Researcher: Which surface does this minibinder cover on its target, the bacterial small ribosomal subunit protein bS6?

The target sequence is: MSTRRLYETTYIINAALEDAEIEESIARISEYIVQHGGTIQELNRWGRRRMAYPIKKKYNGYYVHCIFEAPPSSIPVIDRYLILDDSVLRHLTLQLSERLIEYRTQRMAAPTEQPAEVSAEKAPAEQATQE

The starting binder, 65 residues long, is: PPPLYRLLSENPGEPYKVLMKYIKNYVTKENRSIVVFYADALFLQGKLTAEEHKEILDAIEKKLQ

Modeller: It covers a face of the target's sheet, including T10, I12, W46, Y63 and L92, along with the loop at Y53 and the helix carrying L100 and R104. The binder's third helix supplies most contacts. All structures and outcomes here are computed, and none is measured.

Researcher: With the starting design as the current lead, what do L44D and K47Y do?

Modeller: They are predicted to be deleterious and are dropped. Binder L44 lies against target W46, R49 and Y63, while binder K47 forms a salt bridge with target E8. The variant has no reliable pose, so blaming lost nonpolar contact or lost charge pairing is only an inference.

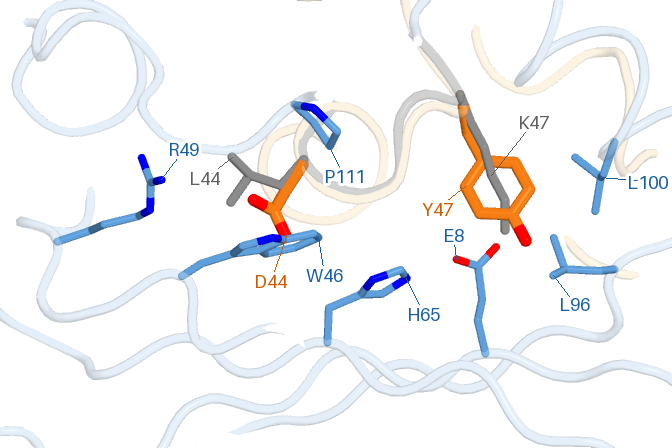
L44D and K47Y are overlaid on the earlier pose, with old side chains gray, new ones orange, and target residues including E8, W46 and R49 blue. Throughout, dashed lines are the polar contacts of just the one model drawn; the text counts only contacts that most of the models share.

Researcher: What about K47L alone?

Modeller: It comes out ahead in the prediction and becomes the current lead. This loop residue gives up its salt bridge to target E8, but keeps target L100 and adds Y103 and R104. Broader packing against that helix may repay the loss.

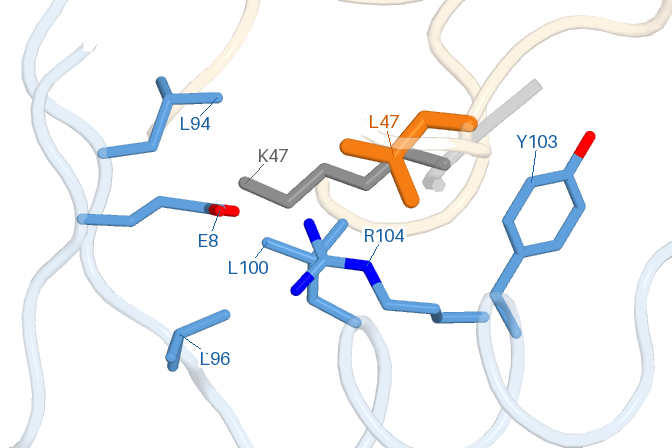
K47L is shown with target E8, L100, Y103 and R104.

Researcher: And L42A, in the third helix?

Modeller: That variant is predicted to bind more weakly, so leucine stays. It touches target L92, which alanine may be too short to reach, though the new pose is uncertain.

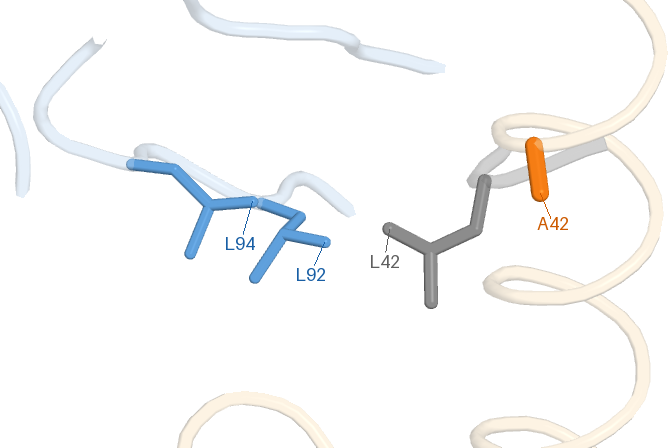
L42A is shown beside target L92 and L94.

Researcher: Suppose the same helix takes R32M, V36W and A41H.

Modeller: The modelled interface deteriorates sharply, and none is kept. Binder R32 and V36 rest on target Y53, and binder A41 on target T10. Large rings may not fit where small side chains sit, but there is no trustworthy pose to check, and no single change can be blamed.

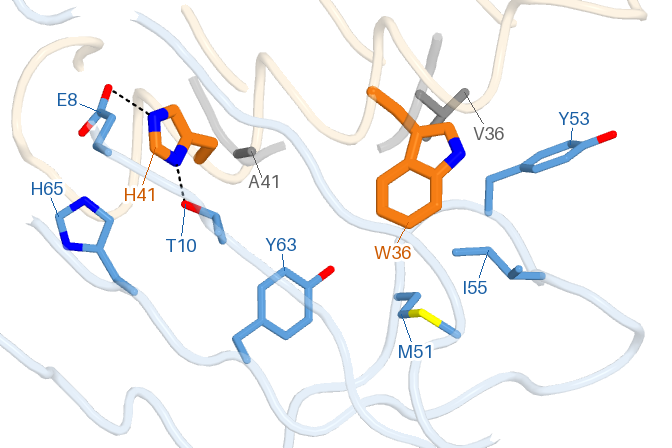
V36W and A41H appear with target T10, Y53 and Y63.

Researcher: How do R32E, Y38F and A50Q fare?

Modeller: They come out behind in the prediction and are discarded. Binder E32 still meets target Y53, adding a hydrogen bond, and binder F38 still meets target L92. Binder position 50 has no lasting contact either way. Elsewhere, binder I34 leaves target R90, which may contribute.

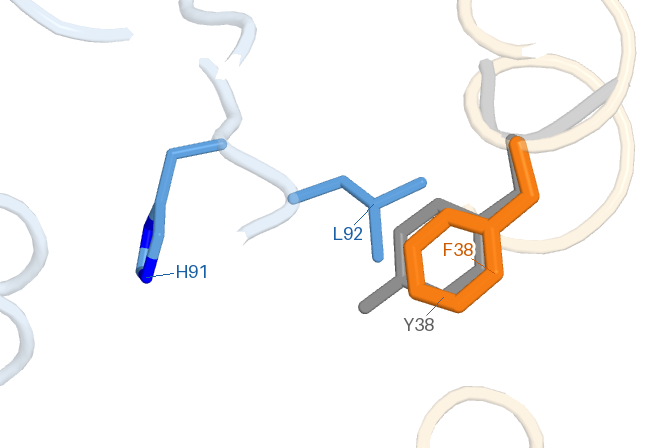
Y38F is drawn with target H91 and L92.

Researcher: What happens with R32K, I34L and L47V?

Modeller: This step is predicted to be damaging, so the current lead stands. Binder positions 32 and 34 keep target Y53 and R90, respectively. The shorter valine retains target Y103 but loses L100 and R104, a plausible cause that this combination cannot isolate.

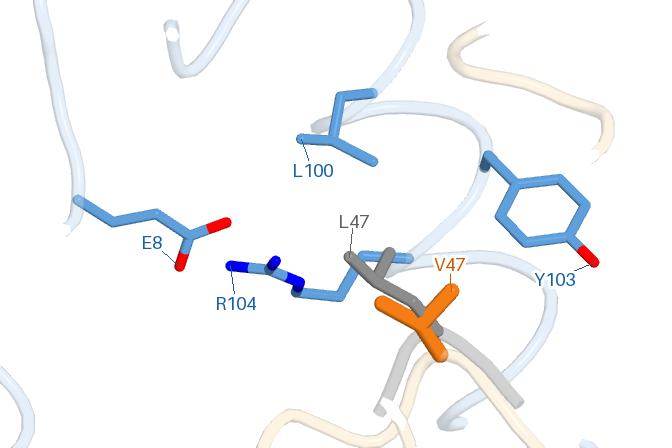
L47V is shown with target L100, Y103 and R104.

Researcher: And Y5K with V36A?

Modeller: The modelled interface improves, and both enter the current lead. In the binder's first helix, Y5 only grazes target L92 and L94, whereas K5 lies against L92 and pairs with target D79. Lysine suits such a spot, having a nonpolar stem and a charged tip. Binder A36 keeps target Y53 but releases A52. The pose also shifts, bringing binder F37 onto target T10 and binder D40 into a hydrogen bond with target Y63. Either change could be responsible.

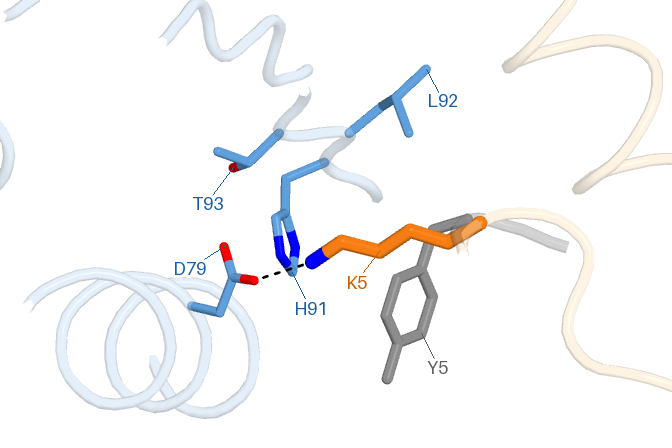
Y5K appears with target D79 and L92.

Researcher: What does Y38F do by itself?

Modeller: It is predicted to be neutral, and tyrosine stays. Either ring contacts target L92, suggesting that the hydroxyl matters little.

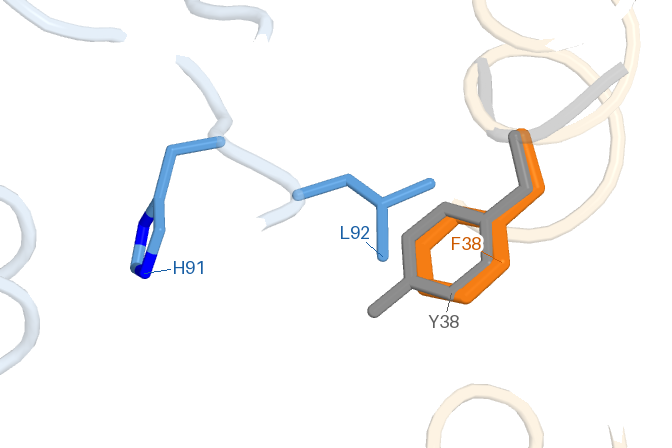
Y38F is shown beside target H91 and L92.

Researcher: How about L44D with Q45N, late in the third helix?

Modeller: The pair is predicted to be strongly deleterious and is dropped. Aspartate keeps target W46 and forms a salt bridge with R49, but loses Y63. Asparagine trades the hydrogen bond to target T10 for bonds to E8 and H65. The new polar contacts apparently fail to compensate, perhaps because stripping water from a charge beside aromatic rings is costly.

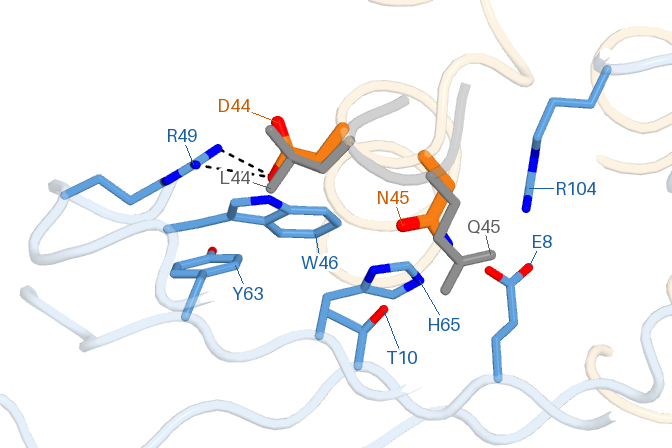
L44D and Q45N are drawn with target E8, T10, W46, R49, Y63 and H65.

Researcher: What follows from S9G, R32H and L42M?

Modeller: The variant comes out far behind in the prediction and is set aside. Binder position 9 loses a faint contact with target L94, position 42 keeps one, and position 32 stays on target Y53. Despite gains elsewhere, binder K5 leaves target L92, and binder E61 loses its hydrogen bond to target Y53. Glycine might loosen the first helix, but the cause is unresolved.

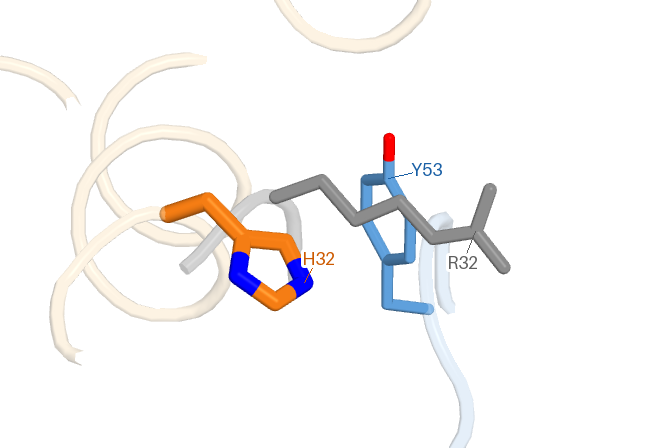
R32H is shown with target Y53.

Researcher: And R32E on its own?

Modeller: It is predicted to bind much more weakly, so arginine stays. Glutamate still touches target Y53, but binder F37 loses target T10 and Y63, and binder P12 loses target L100. The local contact does not explain the result, though the helix may sit less well on the sheet.

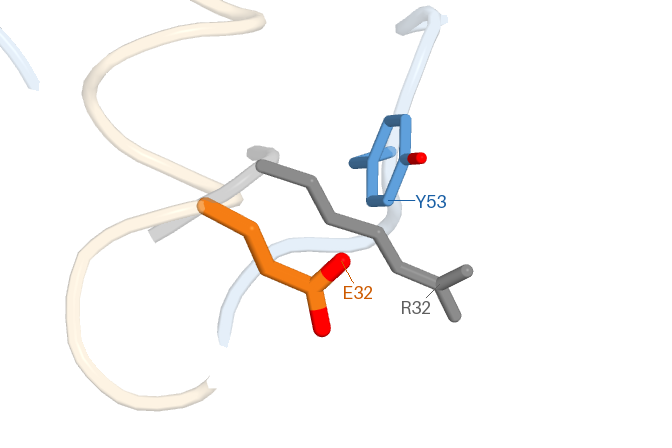
R32E appears beside target Y53.

Researcher: What about K5S and F37Y?

Modeller: The modelled interface deteriorates, and neither is kept. Serine loses the salt bridge to target D79 and only brushes L92. Tyrosine gains a hydrogen bond to the backbone of target T10 but stops packing against T10 and L92. Either loss could matter.

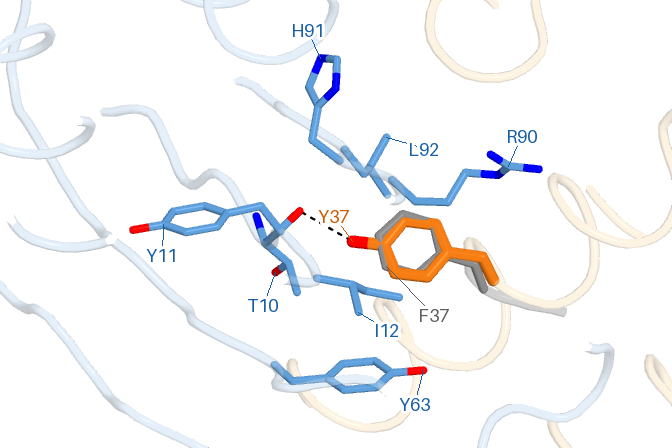
F37Y is drawn among target T10, I12, Y63, R90, H91 and L92.

Researcher: How does Y38M compare?

Modeller: It is predicted to be deleterious and is not adopted. Methionine still reaches target L92, while binder P12 loses target L100. Since phenylalanine is tolerated here, a rigid aromatic ring may be what counts.

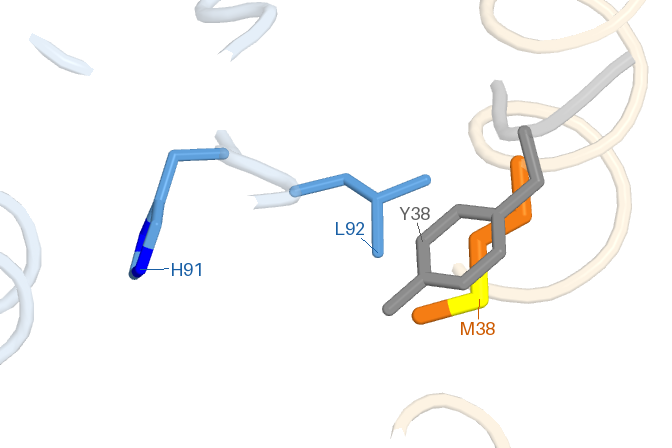
Y38M is shown with target H91 and L92.

Researcher: And E61I, in the fourth helix?

Modeller: It comes out behind in the prediction, so glutamate remains. Glutamate both lies against target Y53 and hydrogen-bonds to it. Isoleucine cannot make that bond and hardly reaches the ring, which probably explains the cost.

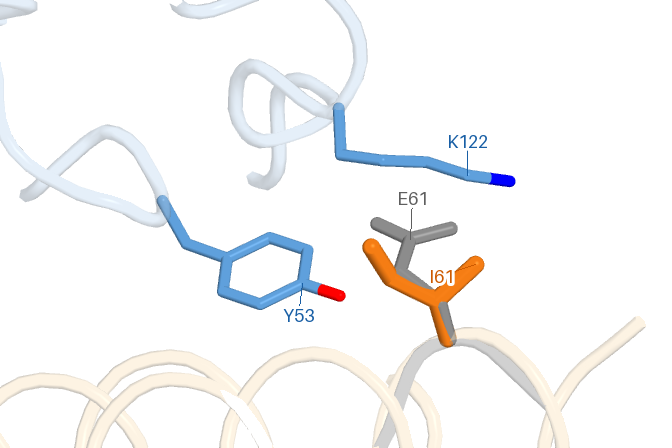
E61I appears with target Y53 and K122, with the old binder overlaid on the new pose.

Researcher: What does A36S do?

Modeller: It is predicted to be tolerated, without gain, and alanine stays. Serine only skims target A52 and Y53. Binder S33 gains target Y53 while binder F37 loses target T10, and such exchanges may cancel out.

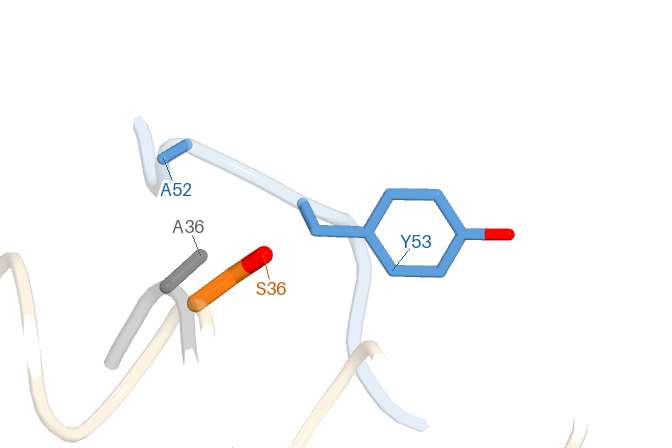
A36S is drawn beside target A52 and Y53.

Researcher: Suppose the loops take G13F, G46F and L47K.

Modeller: Together they are predicted to be advantageous and join the current lead. Binder F13 packs against target R99, L100 and Y103, which glycine scarcely reaches, and binder F46 meets target M108. Binder K47 restores the salt bridge to target E8 and gives up Y103. Leucine is favored at 47 in the earlier step, so perhaps F13 now supplies that helix packing, but the contributions are not separated.

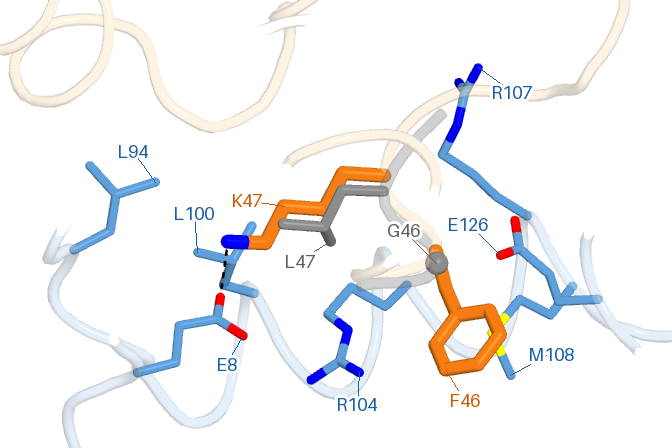
L47K and G46F are shown with target E8, L100, R104 and M108.

Researcher: How about I34D and F46M?

Modeller: The pair is predicted to be neutral, leaving the current lead unchanged. Aspartate replaces packing against target R90 with a salt bridge, while methionine loses target M108. Each might be harmless, or their effects might offset.

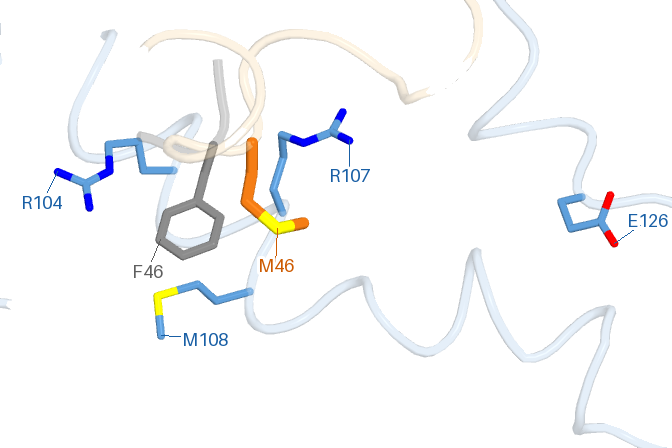
F46M appears with target R104, R107 and M108.

Researcher: And P15D, K47E and I60L?

Modeller: They are predicted to be severely damaging and are discarded. Binder E47 pairs with target R104 but puts a negative charge near target E8, and binder Q45 loses its backbone hydrogen bond to target R104. Binder position 15 loses a slight contact with target Y103, while position 60 stays on target Y53. Repulsion is plausible, though not isolated.

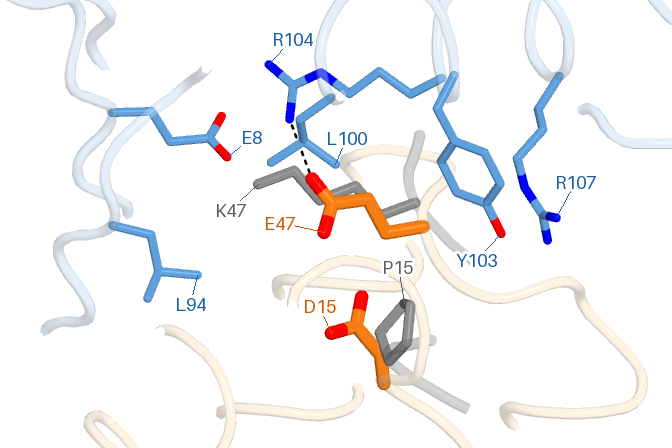
K47E and P15D are drawn with target E8, Y103 and R104.

Researcher: What does F46G do?

Modeller: It is predicted to be beneficial and is kept. Glycine gives up target M108 and only grazes R107, so the contacts do not explain the gain. The loop may prefer glycine's backbone freedom. This suggests that the earlier gain from the loops comes from G13F, L47K or both.

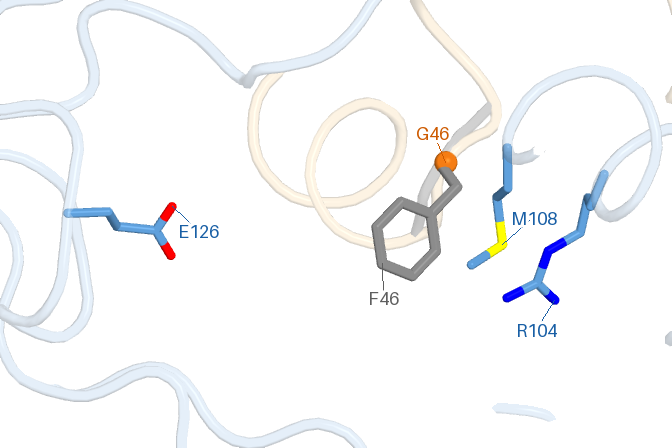
F46G is shown with target R104, M108 and E126.

Researcher: Which design is best overall?

Modeller: The one from that step, which is predicted to bind far more tightly than the start. Its net changes are Y5K, G13F and V36A.

Its sequence is: PPPLKRLLSENPFEPYKVLMKYIKNYVTKENRSIVAFYADALFLQGKLTAEEHKEILDAIEKKLQ

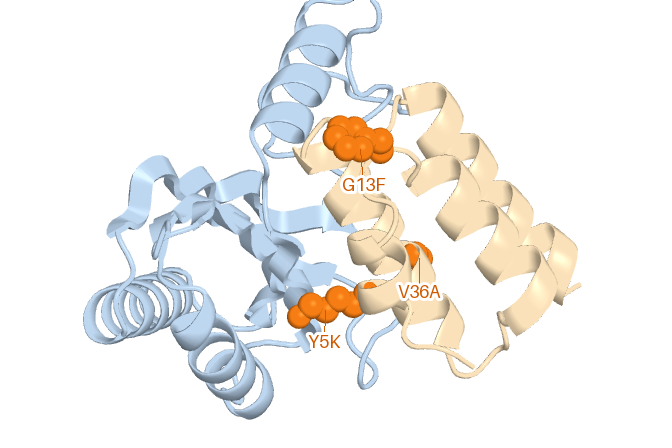
The final complex shows the target in pale blue and the binder in pale orange, with side chains that differ from the start as orange spheres.

Researcher: So what does this target want from a binder?

Modeller: The predictions favor a helix that lays nonpolar side chains on the sheet: phenylalanine at binder 37 among target I12, Y63 and L92, an aromatic ring at 38 against target L92, and leucine at 44 against target W46 and Y63. Small residues suit binder 36 and probably 41, while binder D40 and Q45 hydrogen-bond to target Y63 and T10.

Around that core, they favor binder R32 and E61 at target Y53, lysines at binder 5 and 47 facing target D79 and E8, phenylalanine at binder 13 against the target helix, and glycine at binder 46. Support for the lysines and F13 comes from combined changes, and leucine also serves at 47.

In the binder, the predictions disfavor glutamate at 32, methionine at 38, alanine at 42 and isoleucine at 61. Less directly, they argue against acids at 44 or 47 and bulky rings at 36 and 41. An added contact or salt bridge does not by itself mean tighter predicted binding.